# Editing a nanobody against a DUF1801 domain-containing protein

The target was a DUF1801 domain-containing protein.

Target sequence: MPATIEEFNRGLDGTIAEVARKLEPLIGRGLPGSEAKVWHGHPVWFRGKDPLVGYKPYPRFVTLMFWQGQQFADPGDLKPASNQMAVIKYASPDEVDEAAVLEWARQAQSLAAE

Starting nanobody, numbered sequentially along the chain: QVQLQESGGGLVQAGGSLRLSCKASGITISDYDMTWYRQAPGKERELVALIDFLGDTDTVDSVKGRFTISRDNVQNTVYLEMNNLKPEDTAVYYCNAFRWENLPEYWGQGTQVTVSS

Here is the predicted structure of the unmutated complex.
């Protein structure tokens, strides 16, 4: 099992690896001071004990998930999921709207600071 | 107790069809990403098909157009419909359930599919 998110991403191939390499730094920039680790086999960013953001790669897409995504004032293209979560799926790096990901991460940061 | 119980495997001639079932207990499958994996002798386990908690499906290229994943939320069962089977589809097929809130992942014990030429 990879010990770090960087090590986890190195185990990915093709366009999925490119998506993950785009997502990791954007999430980190939007969540300064968060603890980022591989949690139960997948990349997750924490504030204290609370998970905030994670992604799970599948063969043909990556699911990006925000635990509090339904509380975002500006959810953009995120789709609501269960338990206040919201998700978006990326099949290629070109689908990653970098400004949106950064803004979603910043919204997660603001909610966690409350 | 969470349990995933696969069934429907067996021996079939090339060109034939099988329908695998994965009956779940202890979880509600519509809350989970449900996945079929397979493992052929001497190979790593590989993802074959997915139905995510949103109901969207995906399959790997080697089985696209031949395998279809579906679920029945009333019977709490996931299916893999396998058509036009080839000898390279021979493997143990495993059901997997993943949910961000309830880790670790759950695995079935597997069902053998053998495709003769």
């Amino acid at each position: 099992m990879p010990a770090t998110i960087e090590e986890f991403n190195r185990g990915l191939d093709g366009t999925i690896a490119e998506v993950a390499r785009k997502l990791e730094p954007l999430i980190g920039r939007g969540l300064p001071g968060s603890e980022a680790k591989v949690w139960h086999g997948h990349p997750v960013w924490f504030r204290g004990k609370d998970p905030l953001v994670g992604y799970k790669p599948y063969p043909r897409f990556v699911t990006l998930m925000f635990w509090q995504g339904q509380q975002f004032a500006d959810p953009g293209d995120l789709k609501p999921a269960s338990n206040q979560m919201a998700v978006i799926k990326y099949a290629s790096p070109d689908e990653v709207d970098e400004a949106a990901v950064l803004e979603w991460a910043r919204q997660a940061q603001s909610l966690a600071a409350e | 107790q969470v349990q995933l119980q696969e069934s429907g495997g067996g021996l079939v001639q090339a060109g034939g069809s099988l329908r695998l079932s994965c009956k779940a207990s202890g979880i509600t499958i519509s809350d989970y990403d449900m996945t079929w994996y397979r493992q052929a002798p001497g190979k790593e386990r590989e993802l074959v098909a997915l139905i995510d908690f949103l109901g969207d499906t995906d399959t790997v290229d080697s089985v696209k157009g031949r395998f279809t994943i579906s679920r029945d939320n009333v019977q709490n069962t996931v299916y893999l419909e396998m058509n036009n089977l080839k000898p390279e589809d021979t493997a143990v097929y495993y059901c997997n359930a993943f949910r961000w809130e309830n880790l670790p992942e759950y695995w079935g014990q597997g069902t053998q599919v053998t495709v003769s030429s």

All structures and effects on binding described here were computed, not measured.

## 1. F98V

The CDR3 edit F98V was expected to make little difference. The binder's Phe98 had rested against target His42 and Lys56, whereas valine only grazed Lys56. Among other shifts, binder Asp33 gained a salt bridge to that lysine, which may have offset the missing ring. The starting nanobody remained the working design.

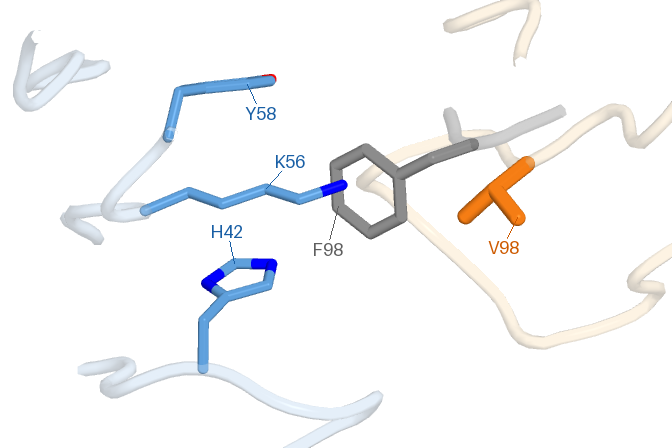
F98V, with the old side chain in gray, the new one in orange, and target His42, Lys56 and Tyr58 in blue. In every panel, a dashed line is a polar contact in that particular model; the discussion ignores those that don't recur across predictions.

## 2. L103M

L103M, also in CDR3, was expected to help. Leucine had touched only target His40, while methionine also reached Trp39, His42, Val44 and Trp67. Its longer, unbranched chain probably fitted better among these largely aromatic neighbors. Binder Glu101 gained a backbone hydrogen bond to target Trp67, although binder Glu105 lost its salt bridge to target Lys56. The edit was carried forward.

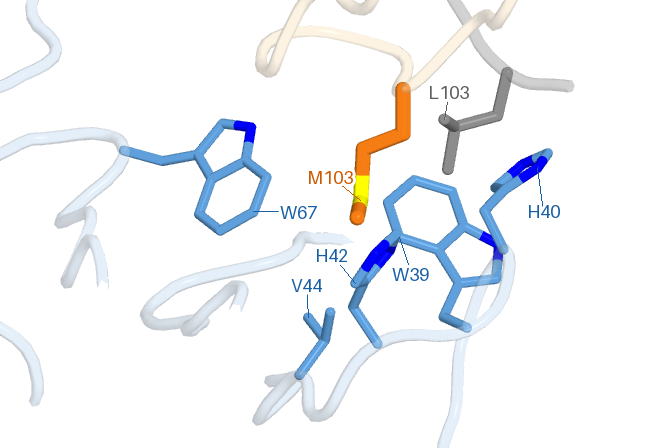
L103M among target Trp39, His40, His42, Val44 and Trp67.

## 3. L50Y

In CDR2, L50Y was expected to hurt. Tyrosine met the same target rings as leucine, Tyr58 and Phe61, but binder Asp33 no longer packed against the first of them. The larger side chain may have crowded the site without finding a new partner. Leucine stayed.

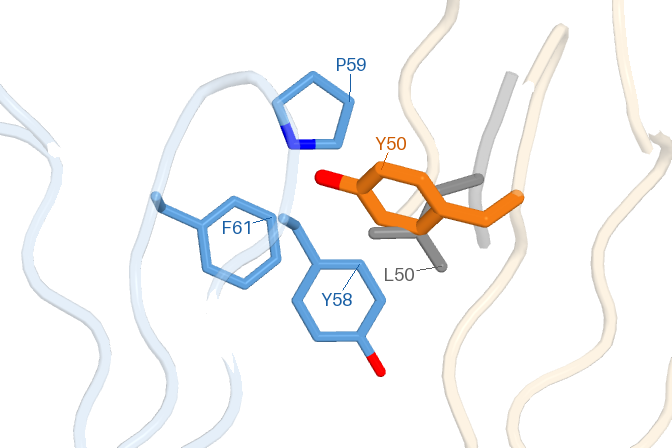
L50Y beside target Tyr58, Pro59 and Phe61.

## 4. D52S

Removing a CDR2 charge with D52S was expected to hurt. Aspartate had formed a salt bridge with target Lys89, whereas serine made no lasting contact. New contacts around target Pro59 and Arg60 apparently did not repay the loss of the ion pair and of some packing elsewhere. The edit was dropped.

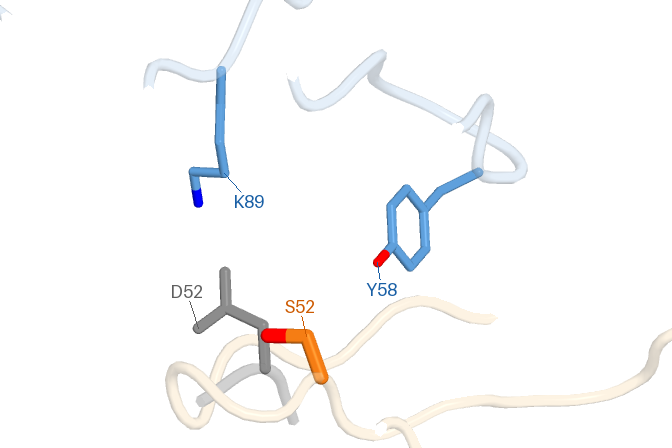
D52S with target Tyr58 and Lys89.

## 5. W100L

W100L was expected to hurt badly and was discarded. The CDR3 tryptophan had lain across the target's strands, touching Gly54, Tyr55, Lys56, Thr63, Met65 and Met85, as well as loop residue Trp67. The variant could not be placed reliably on the target, plausibly because leucine cannot cover the surface of a broad indole ring.

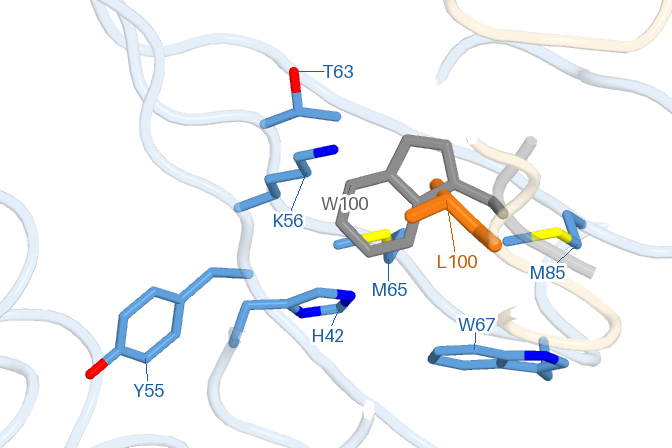
W100L with target residues including Tyr55, Lys56, Thr63, Met65, Trp67 and Met85.

## 6. D58E

Lengthening a CDR2 acid through D58E was expected neither to help nor to hurt. Aspartate had leaned on target Arg60 and Phe61, and glutamate kept only the Phe61 contact. Packing against that arginine therefore seemed dispensable here. The working design was unchanged.

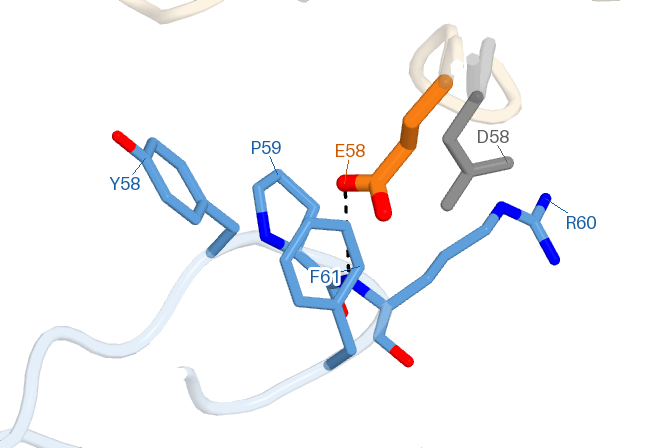
D58E near target Tyr58, Pro59, Arg60 and Phe61.

## 7. D58R

Reversing the same charge with D58R was expected to hurt severely. Aspartate had sat against target Arg60 and Phe61, but the variant gave no trustworthy arrangement from which to read new contacts. Repulsion from target Arg60 was a plausible cause, as was added bulk. Aspartate was retained.

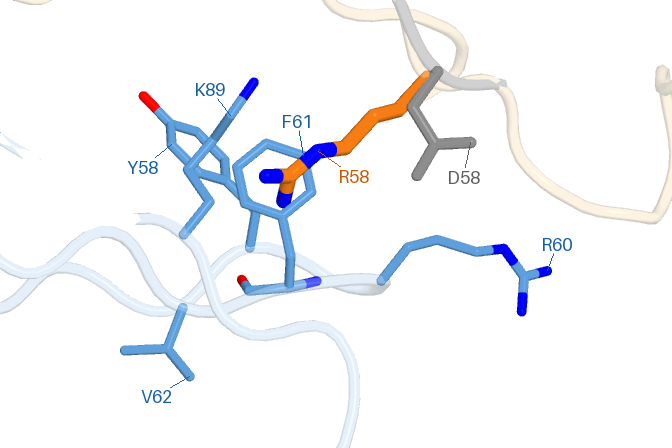
D58R laid onto the earlier design's pose, with target Tyr58, Arg60, Phe61, Val62 and Lys89.

## 8. D52E

D52E, which preserved the charge in CDR2, was expected to hurt. Glutamate kept the salt bridge to target Lys89 and added contact with target Phe61, so the contacts did not explain the result. Taken with D52S, it suggested that both charge and a short reach mattered. The edit was not kept.

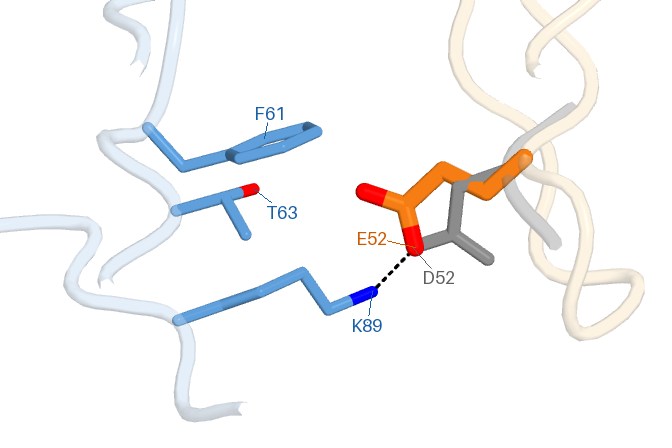
D52E with target Phe61, Thr63 and Lys89.

## 9. F53I

Exchanging a CDR2 ring for a branched chain, F53I, was expected to help. Phenylalanine had touched target Met65, Ala81 and Val87. Isoleucine kept only Ala81, while binder Leu54 took up contact with the valine. A more compact side chain may have let the loop settle better, though the contacts alone showed no clear advantage. The edit joined L103M in the working design.

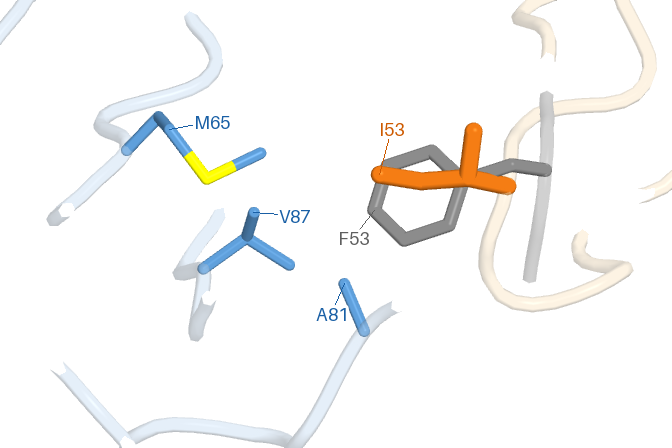
F53I beside target Met65, Ala81 and Val87.

## 10. P104R

The CDR3 edit P104R was expected to help greatly. Proline had had no stable partner, whereas arginine lay against target His40 and hydrogen-bonded to it. Binder Asn102 gained a backbone hydrogen bond to the same histidine as binder Met103 released it, and binder Glu105 recovered its salt bridge to target Lys56. Both the new side chain and a backbone freed from proline's ring may have contributed. The edit was carried forward.

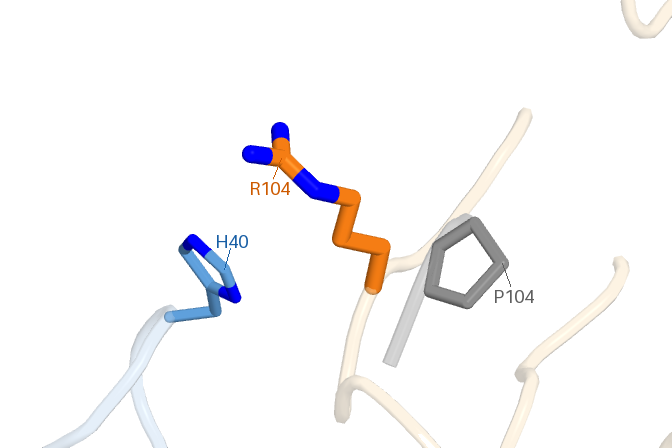
P104R next to target His40.

## 11. F98A

Trimming the CDR3 ring to a methyl group with F98A was expected to hurt considerably. Packing against target His42 and Lys56 dwindled to a faint touch on the lysine, and binder Asn102 lost its backbone bond to target His40. Valine had been tolerated, albeit in an earlier design, so the position seemed to need some nonpolar bulk, though not necessarily a ring. Phenylalanine stayed.

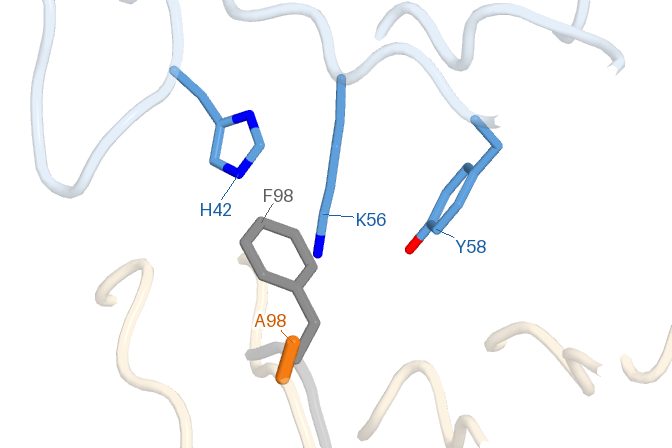
F98A with target His42, Lys56 and Tyr58.

## 12. N102K

N102K, in CDR3, was expected to hurt and was set aside. The backbone hydrogen bond to target His40 disappeared, and lysine merely brushed that residue and target Trp39. Binder Arg104 also let go of the histidine, and binder Glu105 lost its ion pair with target Lys56. Asparagine may have supported a loop shape on which these contacts depended.

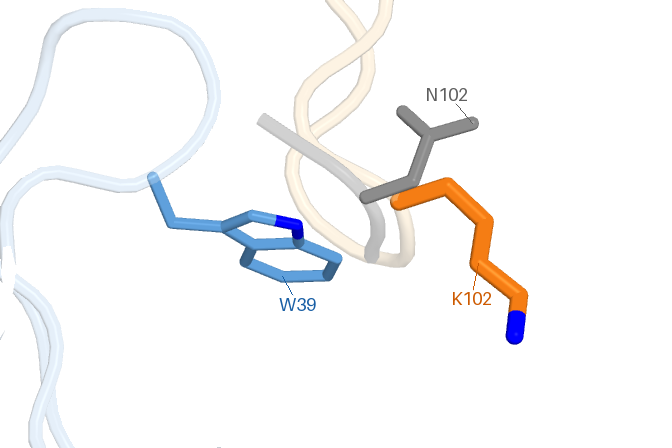
N102K near target Trp39.

## 13. E101M

No appreciable change was expected from the CDR3 edit E101M. Methionine gave up glutamate's hydrogen bond to target Asn83 but still touched Asn83 and Met85. It also kept the backbone bond to target Trp67 and added packing against that residue. The charge appeared unnecessary, but the working design kept glutamate.

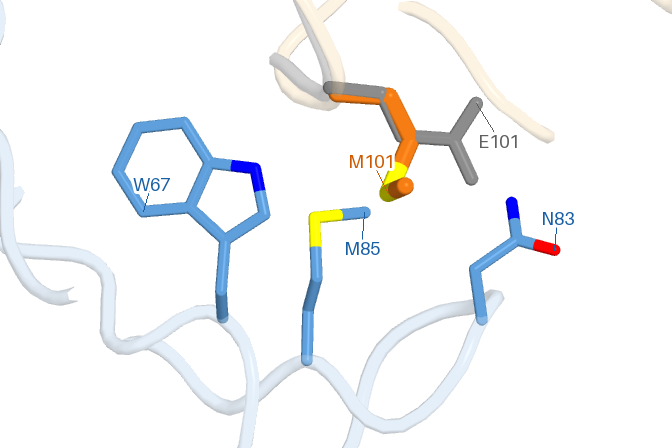
E101M with target Trp67, Asn83 and Met85.

## 14. L54V

In CDR2, L54V was expected to be roughly neutral. Leucine had contacted target Lys79 and Val87, while valine contacted target Ala81 and Val87. Either aliphatic side chain seemed adequate for this patch of strand, and leucine remained.

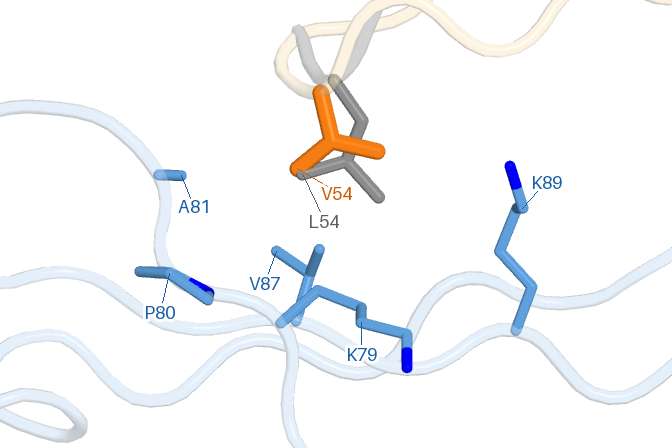
L54V beside target Lys79, Pro80, Ala81, Val87 and Lys89.

## 15. L54F

Placing a ring at the same position, L54F, was expected to hurt. Phenylalanine added target Pro80 and Ala81 to leucine's partners, but binder Ile53 lost its hold on that alanine. Binder Asp56 also switched its salt bridge from target Lys89 to Lys79. The ring probably won its contacts at its neighbors' expense, and it was not kept.

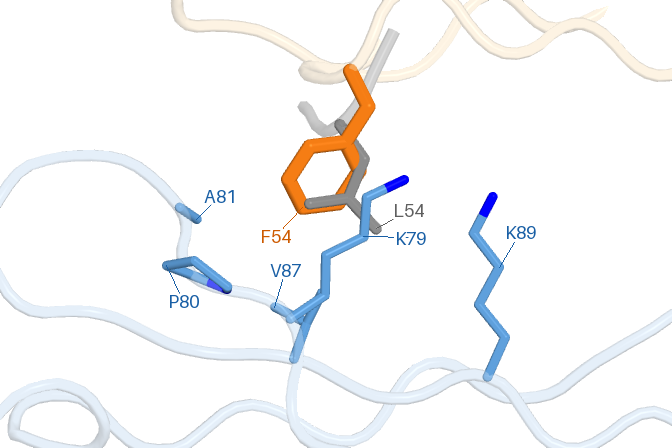
L54F among target Lys79, Pro80, Ala81, Val87 and Lys89.

## 16. E101R

The CDR3 charge reversal E101R was expected to leave binding much as it was. Arginine lost glutamate's contacts with target Asn83 and Met85, yet rested on target Trp67 and preserved the backbone bond to it. As with methionine, the main chain seemed to matter more than the side chain. The edit was not adopted.

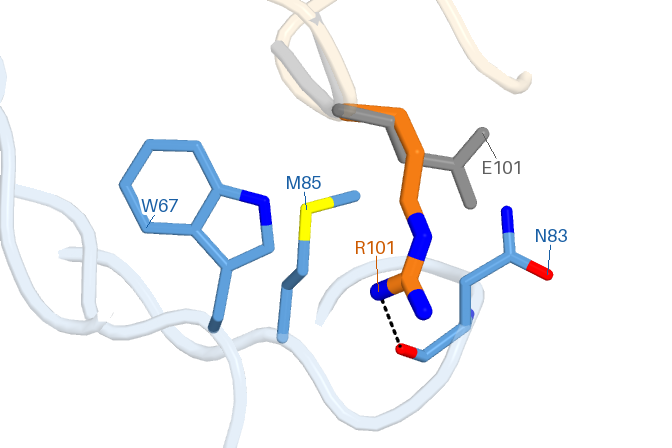
E101R near target Trp67, Asn83 and Met85.

## 17. D58A

D58A was expected to have little effect. In the working design, this CDR2 aspartate touched target Phe61 and formed a salt bridge with target Arg60, whereas alanine scarcely reached Phe61. With glutamate and alanine both tolerated, avoiding a long, positive side chain appeared more important than keeping the ion pair. Aspartate stayed.

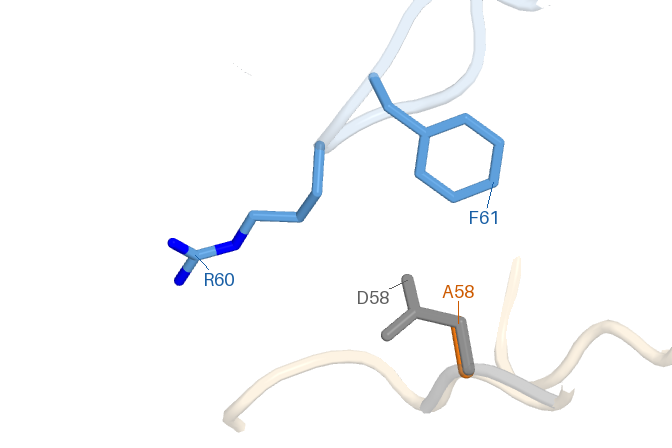
D58A with target Arg60 and Phe61.

## 18. W100V

In CDR3, W100V was expected to hurt severely. Valine retained target Met65 and Met85 but lost tryptophan's contacts with target Tyr55, Lys56 and Thr63. Together with W100L, this suggested that hydrophobicity was insufficient without a wide, flat surface. Tryptophan was kept.

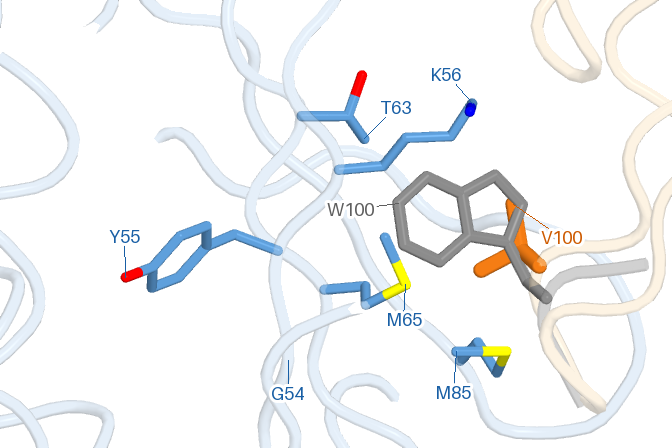
W100V with target Gly54, Tyr55, Lys56, Thr63, Met65 and Met85.

## 19. I53T

Introducing a hydroxyl into CDR2 with I53T was expected to hurt greatly. Isoleucine had nestled against target Ala81, which threonine hardly reached. In CDR3, binder Phe98 lost target His42, and binder Asn102 and Arg104 lost their hydrogen bonds to target His40. Weakening a small nonpolar contact may have shifted the whole nanobody. The edit was dropped.

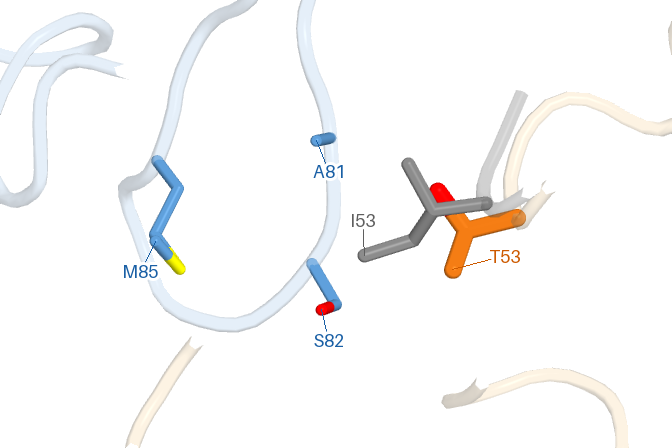
I53T beside target Ala81, Ser82 and Met85.

## The final design

The best design combined L103M, F53I and P104R. Together these edits were expected to help greatly relative to the start, and the interface was predicted with confidence.

Final sequence: QVQLQESGGGLVQAGGSLRLSCKASGITISDYDMTWYRQAPGKERELVALIDILGDTDTVDSVKGRFTISRDNVQNTVYLEMNNLKPEDTAVYYCNAFRWENMREYWGQGTQVTVSS

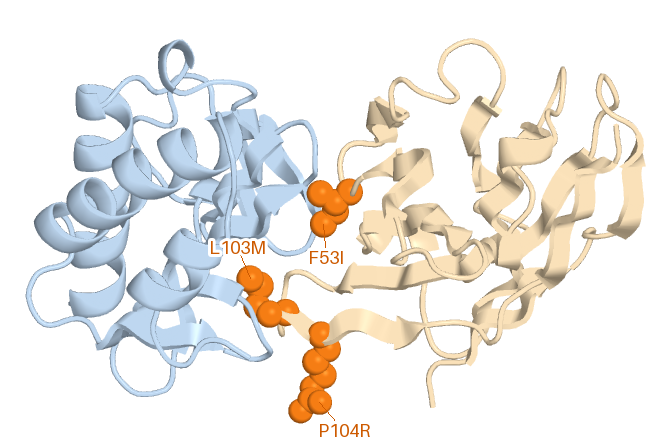
The final complex, with the target in pale blue, the binder in pale orange, and side chains that differ from the start as orange spheres.

## What the target wants from a binder

In the binder's CDR3, the predictions favored a broad aromatic side chain, Trp100, across the target's strands, and flexible Met103 among target Trp39, His42, Val44 and Trp67. They also favored nonpolar bulk at binder position 98, and binder Asn102 and Arg104 for hydrogen bonding to target His40.

In CDR2, they favored compact aliphatic residues: Leu50, Ile53, and leucine or valine at 54. A short acid, binder Asp52, was the preferred partner for target Lys89.

Binder position 101 tolerated either charge or none, and position 58 accepted an acid or alanine. The predictions argued against smaller aliphatic residues at 100, alanine at 98, lysine at 102, arginine at 58, threonine at 53, serine or glutamate at 52, and the aromatic rings tried at 50 and 54.